Researcher: A surface of strands and loops that mixes aromatic rings with charged and polar groups is an awkward partner: a binder has to cover the rings without stranding polar atoms away from water. Our target is a DUF2963 domain-containing protein from Candidatus Phytoplasma sp. AldY-WA1.

Target sequence: MKFKKHTRKHGYKIIEEYNSNNQLIKQTTYYTDDKTIWYITEYNEHGKLIKETTYNFDGTINCIKEFNEDKKIIKKTCYYFNYKTI

Starting nanobody: QVQLQESGGGLVQAGGSLRLSCAASGTSIELYLMGWYRQAPGKERELVAGIPTETSALYADSVKSRFTISRDNAKNTVYLQMNSLKPEDTAVYYCAARDLGPSGAEYWGQGTQVTVSS

Structure prediction before any mutation:
Amino acid sequence: MKFKKHTRKHGYKIIEEYNSNNQLIKQTTYYTDDKTIWYITEYNEHGKLIKETTYNFDGTINCIKEFNEDKKIIKKTCYYFNYKTI
Amino acid sequence: QVQLQESGGGLVQAGGSLRLSCAASGTSIELYLMGWYRQAPGKERELVAGIPTETSALYADSVKSRFTISRDNAKNTVYLQMNSLKPEDTAVYYCAARDLGPSGAEYWGQGTQVTVSS
């Protein structure tokens, strides 16, 4: 059974999502309005970071980074105004 | 081991400017949420500014429009440009790095004193 945990770290609102084995699988961190998503981190079942998504304040995606298990970036897609890399 | 070294603090008159630097070693700052925090005597440490891996910086309401956080991944360094300084900005300023992994391990610099005189 998945569950969510609401917390606040260093003034930021954070929602942590856990799988049925009590492992953190996703962390959502908000801007100071406590409503707008600032960034999301996602983890595999081995506790390794696999994805980071950052957002602009208007809710659009800024960058998506994907990682291998050695914390090396294996893909990066950033949307700088009118440009997208795939 | 991650180490953070702040510099650029000092004494400045109200209305003046300072630029703080935080040089990181032992890892690439690209892998961390970087931030600046401050602590005035007798007060809790508070967030000043945060910057994730690229852009989309976040600021405390008390410093918006006056402070700018930036990062230079090639120099492994984070900056805080502080303009229009006020006496209430007087504090020890700390650079912090938070590991994006599930532990959320945090690393802190030793701090740099900023004193704003009227």

Modeller: Every structure and binding outcome here is computed from models of the two proteins together, not measured. Numbering is sequential along each chain, with no antibody scheme. The starting nanobody, our first baseline, has no reliable docked position.

Researcher: What do the binder substitutions Pro52→Val in CDR2 and Gly101→Ser in CDR3 do?

Modeller: Predicted affinity rises sharply, and this becomes the baseline. Val52 rests against the target's Trp38, Tyr39 and Thr54, a strand surface that plausibly suits a compact hydrophobic group. Ser101 only grazes target Tyr43. Since they change together, neither can take the credit alone.

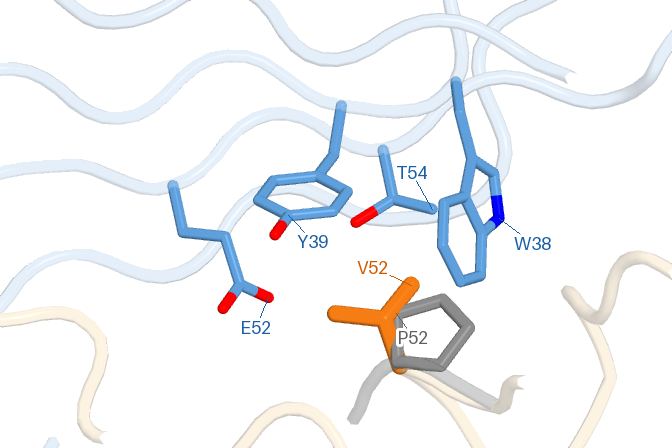
Pro52→Val beside target Trp38, Tyr39, Glu52 and Thr54, with the old side chain gray, the new one orange and target residues blue. These views use one predicted model apiece and draw its polar contacts as dashes; the discussion ignores those that don't recur across predictions.

Researcher: And Ala105→Pro in CDR3?

Modeller: Predicted affinity falls, so Ala105 stays. Neither residue makes lasting contact with the target, but the binder's Pro102 loses its contact with target Gly47. Proline's restricted backbone may reshape the loop.

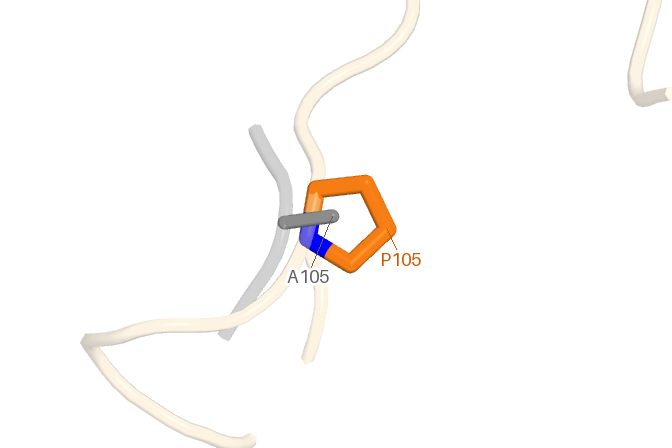
Ala105→Pro, with no target residue near enough to show.

Researcher: What about Val52→Pro with Ser56→Ala, both in CDR2?

Modeller: The pair causes a steep fall in predicted affinity and is dropped. No dependable complex remains. Besides removing Val52, it deletes the Ser56 hydroxyl, which hydrogen-bonds to target Tyr31, Trp38 and the Tyr55 backbone. Either loss could be responsible.

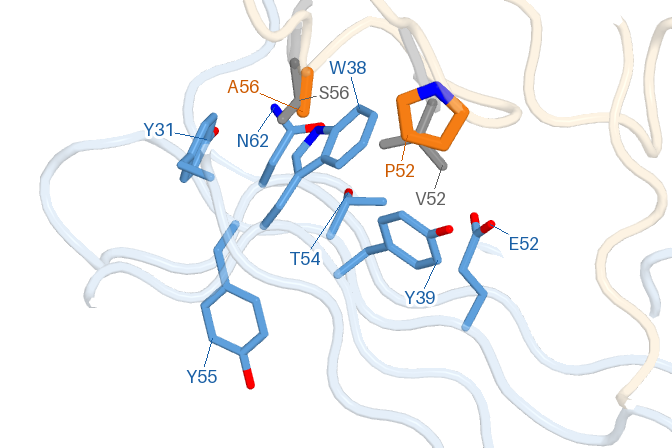
Val52→Pro and Ser56→Ala, with target Tyr31, Trp38, Tyr39, Thr54 and Tyr55.

Researcher: How does Glu30→Leu in CDR1 fare?

Modeller: Predicted affinity falls a long way, so Glu30 is kept. The glutamate forms salt bridges with target Lys65 and Lys76 and leans on Ile73; with leucine, the docking becomes uncertain. A neutral, oily side chain is probably a poor neighbor for two lysines.

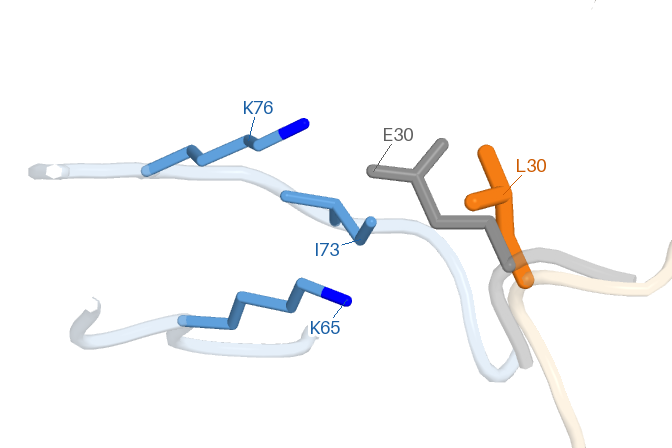
Glu30→Leu laid onto the earlier pose, near target Lys65, Ile73 and Lys76.

Researcher: What happens with Pro102→Ala in CDR3?

Modeller: Predicted affinity rises, giving a new baseline. Alanine keeps proline's contacts with target Leu24, Tyr43 and Gly47 and adds a backbone-to-backbone hydrogen bond with Gly47. Unlike proline, it has an amide hydrogen to donate, which may explain the gain.

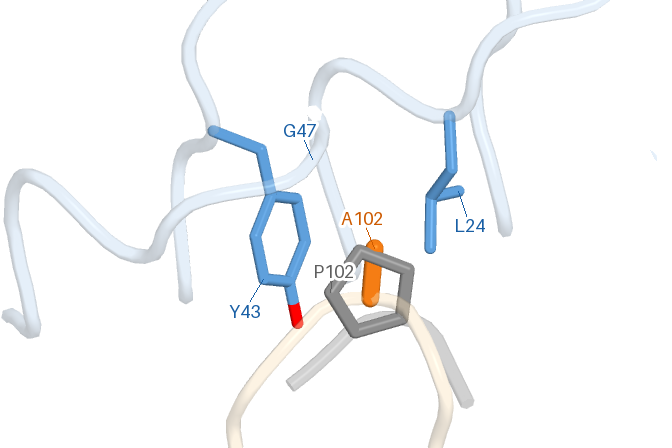
Pro102→Ala beside target Leu24, Tyr43 and Gly47.

Researcher: Take Ile51→Leu with Leu58→Phe, in CDR2.

Modeller: There is a large fall in predicted affinity, and neither is retained. Ile51 only brushes target Trp38, whereas Leu58 nestles among Tyr12, Tyr31, Thr32 and Trp38. In the variant the binder shifts, and neither new residue holds a contact. The ring may be too bulky there, though this trial cannot separate the substitutions.

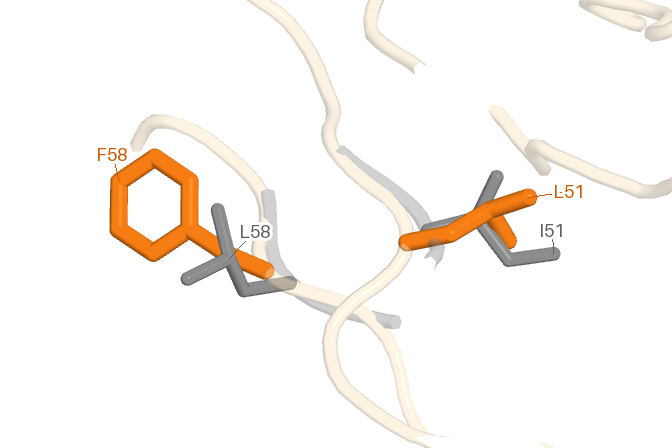
Ile51→Leu and Leu58→Phe, with the old binder laid onto the new pose and no target residue near enough to show.

Researcher: And Glu30→Asp in CDR1 with Thr55→Ile in CDR2?

Modeller: Predicted affinity falls heavily, leaving the baseline as it is. The model finds no trustworthy placement. Aspartate keeps the charge but has less reach toward the target's lysines, and isoleucine cannot make Thr55's hydrogen bond to target Asn62. Either or both may matter.

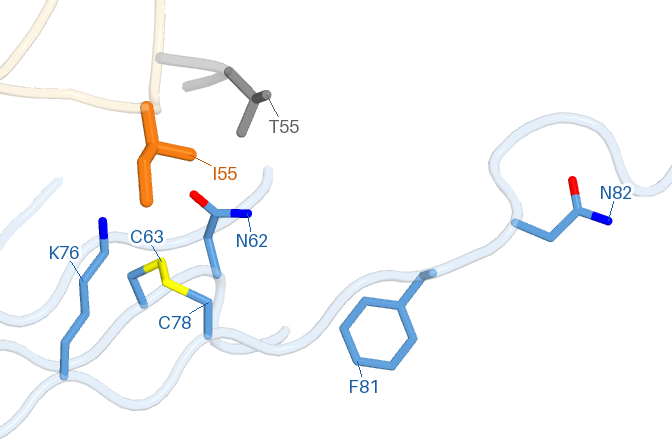
Thr55→Ile, with target residues including Asn62, Cys63 and Lys76.

Researcher: What does Val52→Tyr do?

Modeller: It brings a sharp fall in predicted affinity, so valine stays. Tyrosine still meets target Trp38 and Thr54 and adds a hydrogen bond to target Glu52, but gives up Tyr39. The binder's Glu30 also loses both salt bridges. The larger ring seems to disturb the wider fit.

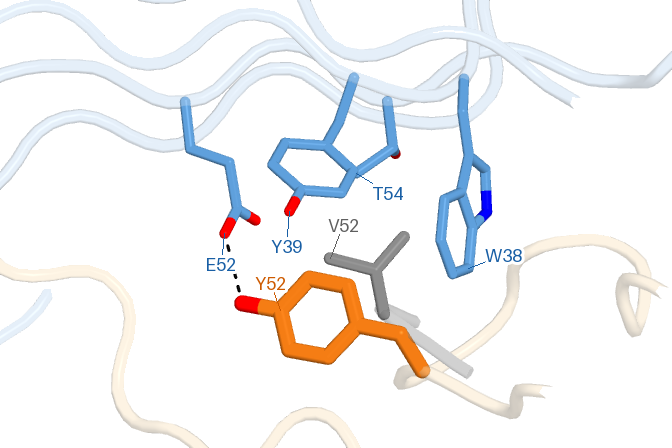
Val52→Tyr beside target Trp38, Tyr39, Glu52 and Thr54.

Researcher: How about Ser56→Lys in CDR2 with Leu100→Arg in CDR3?

Modeller: Predicted affinity falls steeply, and the pair is discarded. No convincing complex emerges. Long, positive side chains replace both a small hydrogen-bonding serine and a leucine that lies against target Tyr39. Crowding or unpaired charge at either site could explain it.

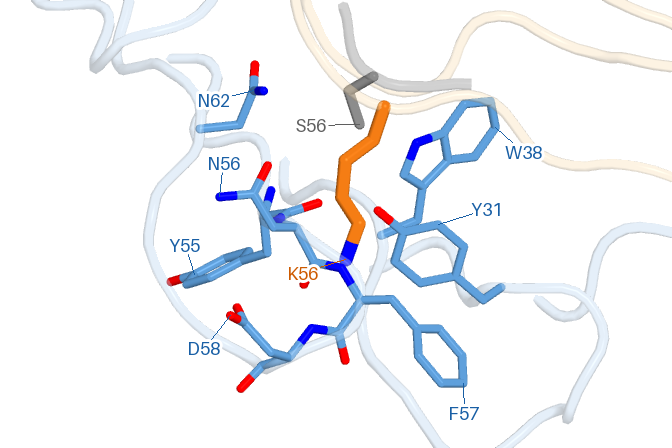
Ser56→Lys laid onto the earlier pose, near target Tyr31, Trp38, Tyr55 and Asn62.

Researcher: And Gly50→Glu with Ser56→Asn, both in CDR2?

Modeller: These send predicted affinity far down and are not carried forward. Gly50 only skims target Tyr12 and Trp38; glutamate hydrogen-bonds to Tyr12, while Asn56 keeps serine's hydrogen-bond partners. However, binder Leu33 loses Tyr12, and Glu30 loses its Lys65 salt bridge. The added bulk may displace existing contacts.

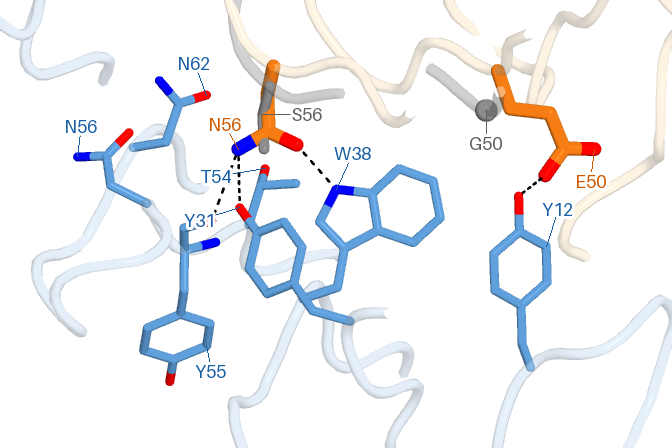
Gly50→Glu and Ser56→Asn, with target Tyr12, Tyr31, Trp38, Thr54 and Tyr55.

Researcher: What comes of Leu33→Ile in CDR1 with Ser101→Lys in CDR3?

Modeller: A large fall in predicted affinity, so the baseline stands. The binder no longer docks reliably. Leu33 fits against target Tyr12 and Trp38, where isoleucine's earlier branching might sit badly. Ser101 lightly touches Tyr43, Gly47 and Leu49, where lysine might lack room. The two effects cannot be told apart.

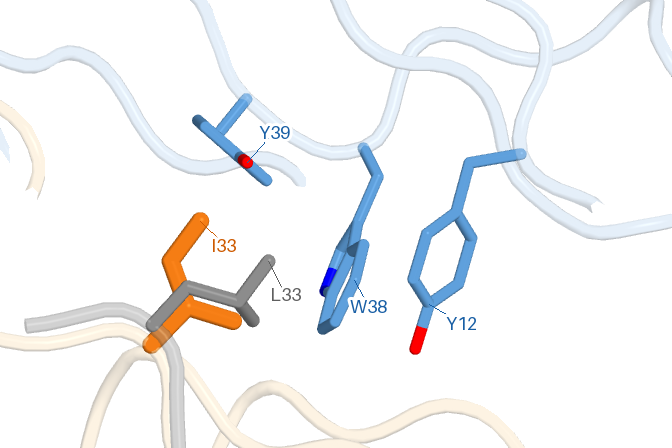
Leu33→Ile near target Tyr12, Trp38 and Tyr39.

Researcher: Consider Arg98→Ile with Ala102→His, in CDR3.

Modeller: Predicted affinity is about level, and neither is adopted. Arg98's faint contacts with target Lys9 and Ile14 give way to isoleucine resting on His10. His102 keeps Leu24 but loses Tyr43 and Gly47, including the backbone bond. Gains and losses may cancel, or that bond may be dispensable.

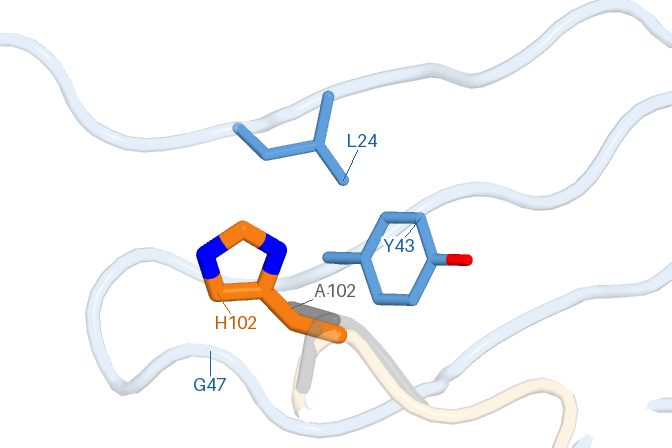
Ala102→His near target Leu24, Tyr43 and Gly47.

Researcher: And Thr53→Phe in CDR2?

Modeller: Predicted affinity holds steady, and Thr53 remains. Phenylalanine keeps contact with target Thr54 and trades a hydrogen bond to Asn62 for contact with Glu52. Binder Thr55 loses its Asn62 bond too, and Glu30 loses both salt bridges. The contacts don't explain why this is tolerated, but those links are apparently not always essential.

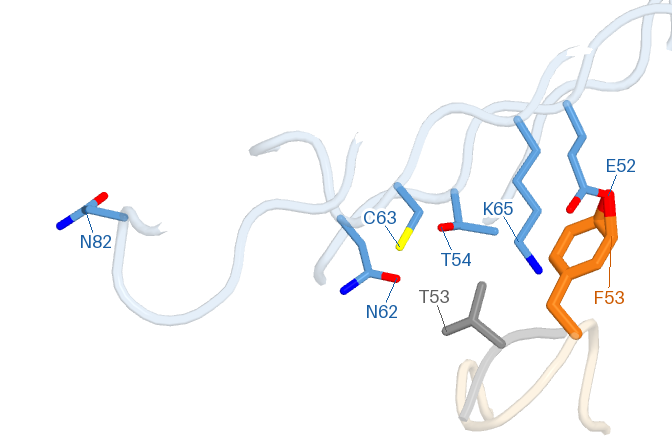
Thr53→Phe near target Glu52, Thr54, Asn62 and Lys65.

Researcher: What about Leu58→Asn in CDR2?

Modeller: Predicted affinity rises, and this is the new baseline. Like leucine, asparagine lies against target Tyr12, Tyr31 and Trp38, but it also hydrogen-bonds to the backbone of Tyr30 and Thr32. A similarly sized polar group appears to satisfy backbone atoms that leucine cannot.

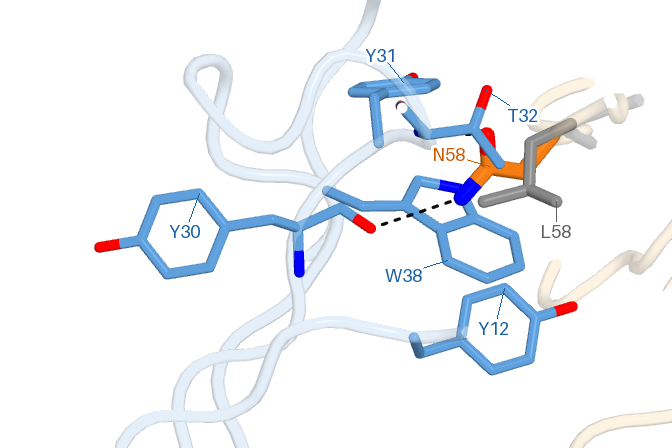
Leu58→Asn among target Tyr12, Tyr30, Tyr31, Thr32 and Trp38.

Researcher: How does Ser56→Asn do on its own?

Modeller: Predicted affinity falls, so serine is kept. The hydrogen bonds to target Tyr31, Trp38 and the Tyr55 backbone survive. But Asn56 now touches Thr54, binder Val52 loses that contact, and Asn58 loses Tyr12. The larger side chain probably nudges its neighbors out of place.

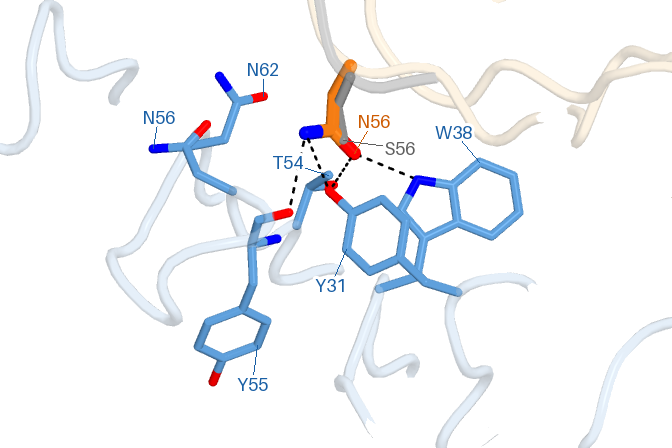
Ser56→Asn beside target Tyr31, Trp38, Thr54, Tyr55 and Asn62.

Researcher: And Ser103→Thr in CDR3?

Modeller: Predicted affinity is essentially unchanged, and Ser103 stays. Neither residue engages the target steadily, so the extra methyl presumably has little to act on, although binder Tyr37 gains a hydrogen bond to the target's His10 backbone.

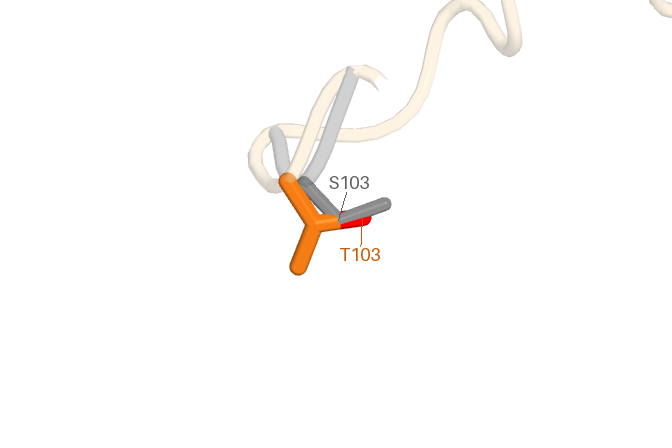
Ser103→Thr, with no target residue near enough to show.

Researcher: Which design comes out best overall?

Modeller: The one carrying Pro52→Val, Gly101→Ser, Pro102→Ala and Leu58→Asn. Its predicted affinity is far above the start's, and its interface is modelled with confidence.

Final nanobody: QVQLQESGGGLVQAGGSLRLSCAASGTSIELYLMGWYRQAPGKERELVAGIVTETSANYADSVKSRFTISRDNAKNTVYLQMNSLKPEDTAVYYCAARDLSASGAEYWGQGTQVTVSS

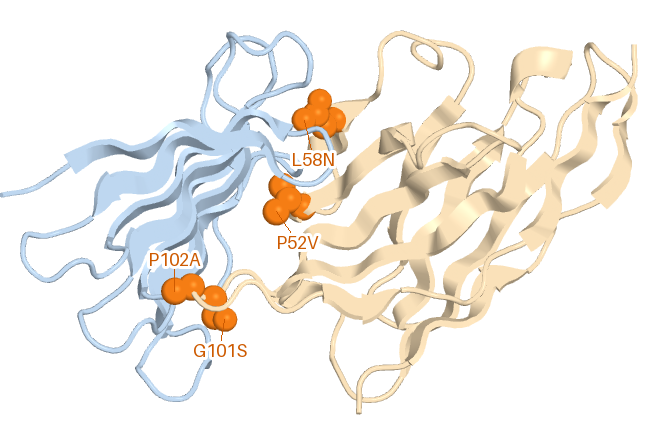
The whole final complex, with the target pale blue, the binder pale orange and side chains that differ from the start as orange spheres.

Researcher: So what does this target want from a binder?

Modeller: The predictions favor compact side chains around the target's Tyr12, Tyr31, Trp38 and Tyr39. On the binder, that means valine at 52 for hydrophobic contact, serine at 56 for hydrogen bonds in limited space, and asparagine at 58 to reach the target backbone. Leu33 and Leu100 also cover these rings, though neither is tested alone. Glutamate is favored over leucine at 30, facing target Lys65 and Lys76, and alanine over proline at 102, beside Gly47. Positions 53 and 103 tolerate the changes tried.

The predictions argue against added bulk at 52 or 56 and against proline at 105. Long charged residues at 50, 56, 100 and 101 also look risky, but appear only in pairs of substitutions. Here a new hydrogen bond seems to pay off only when the surrounding fit survives.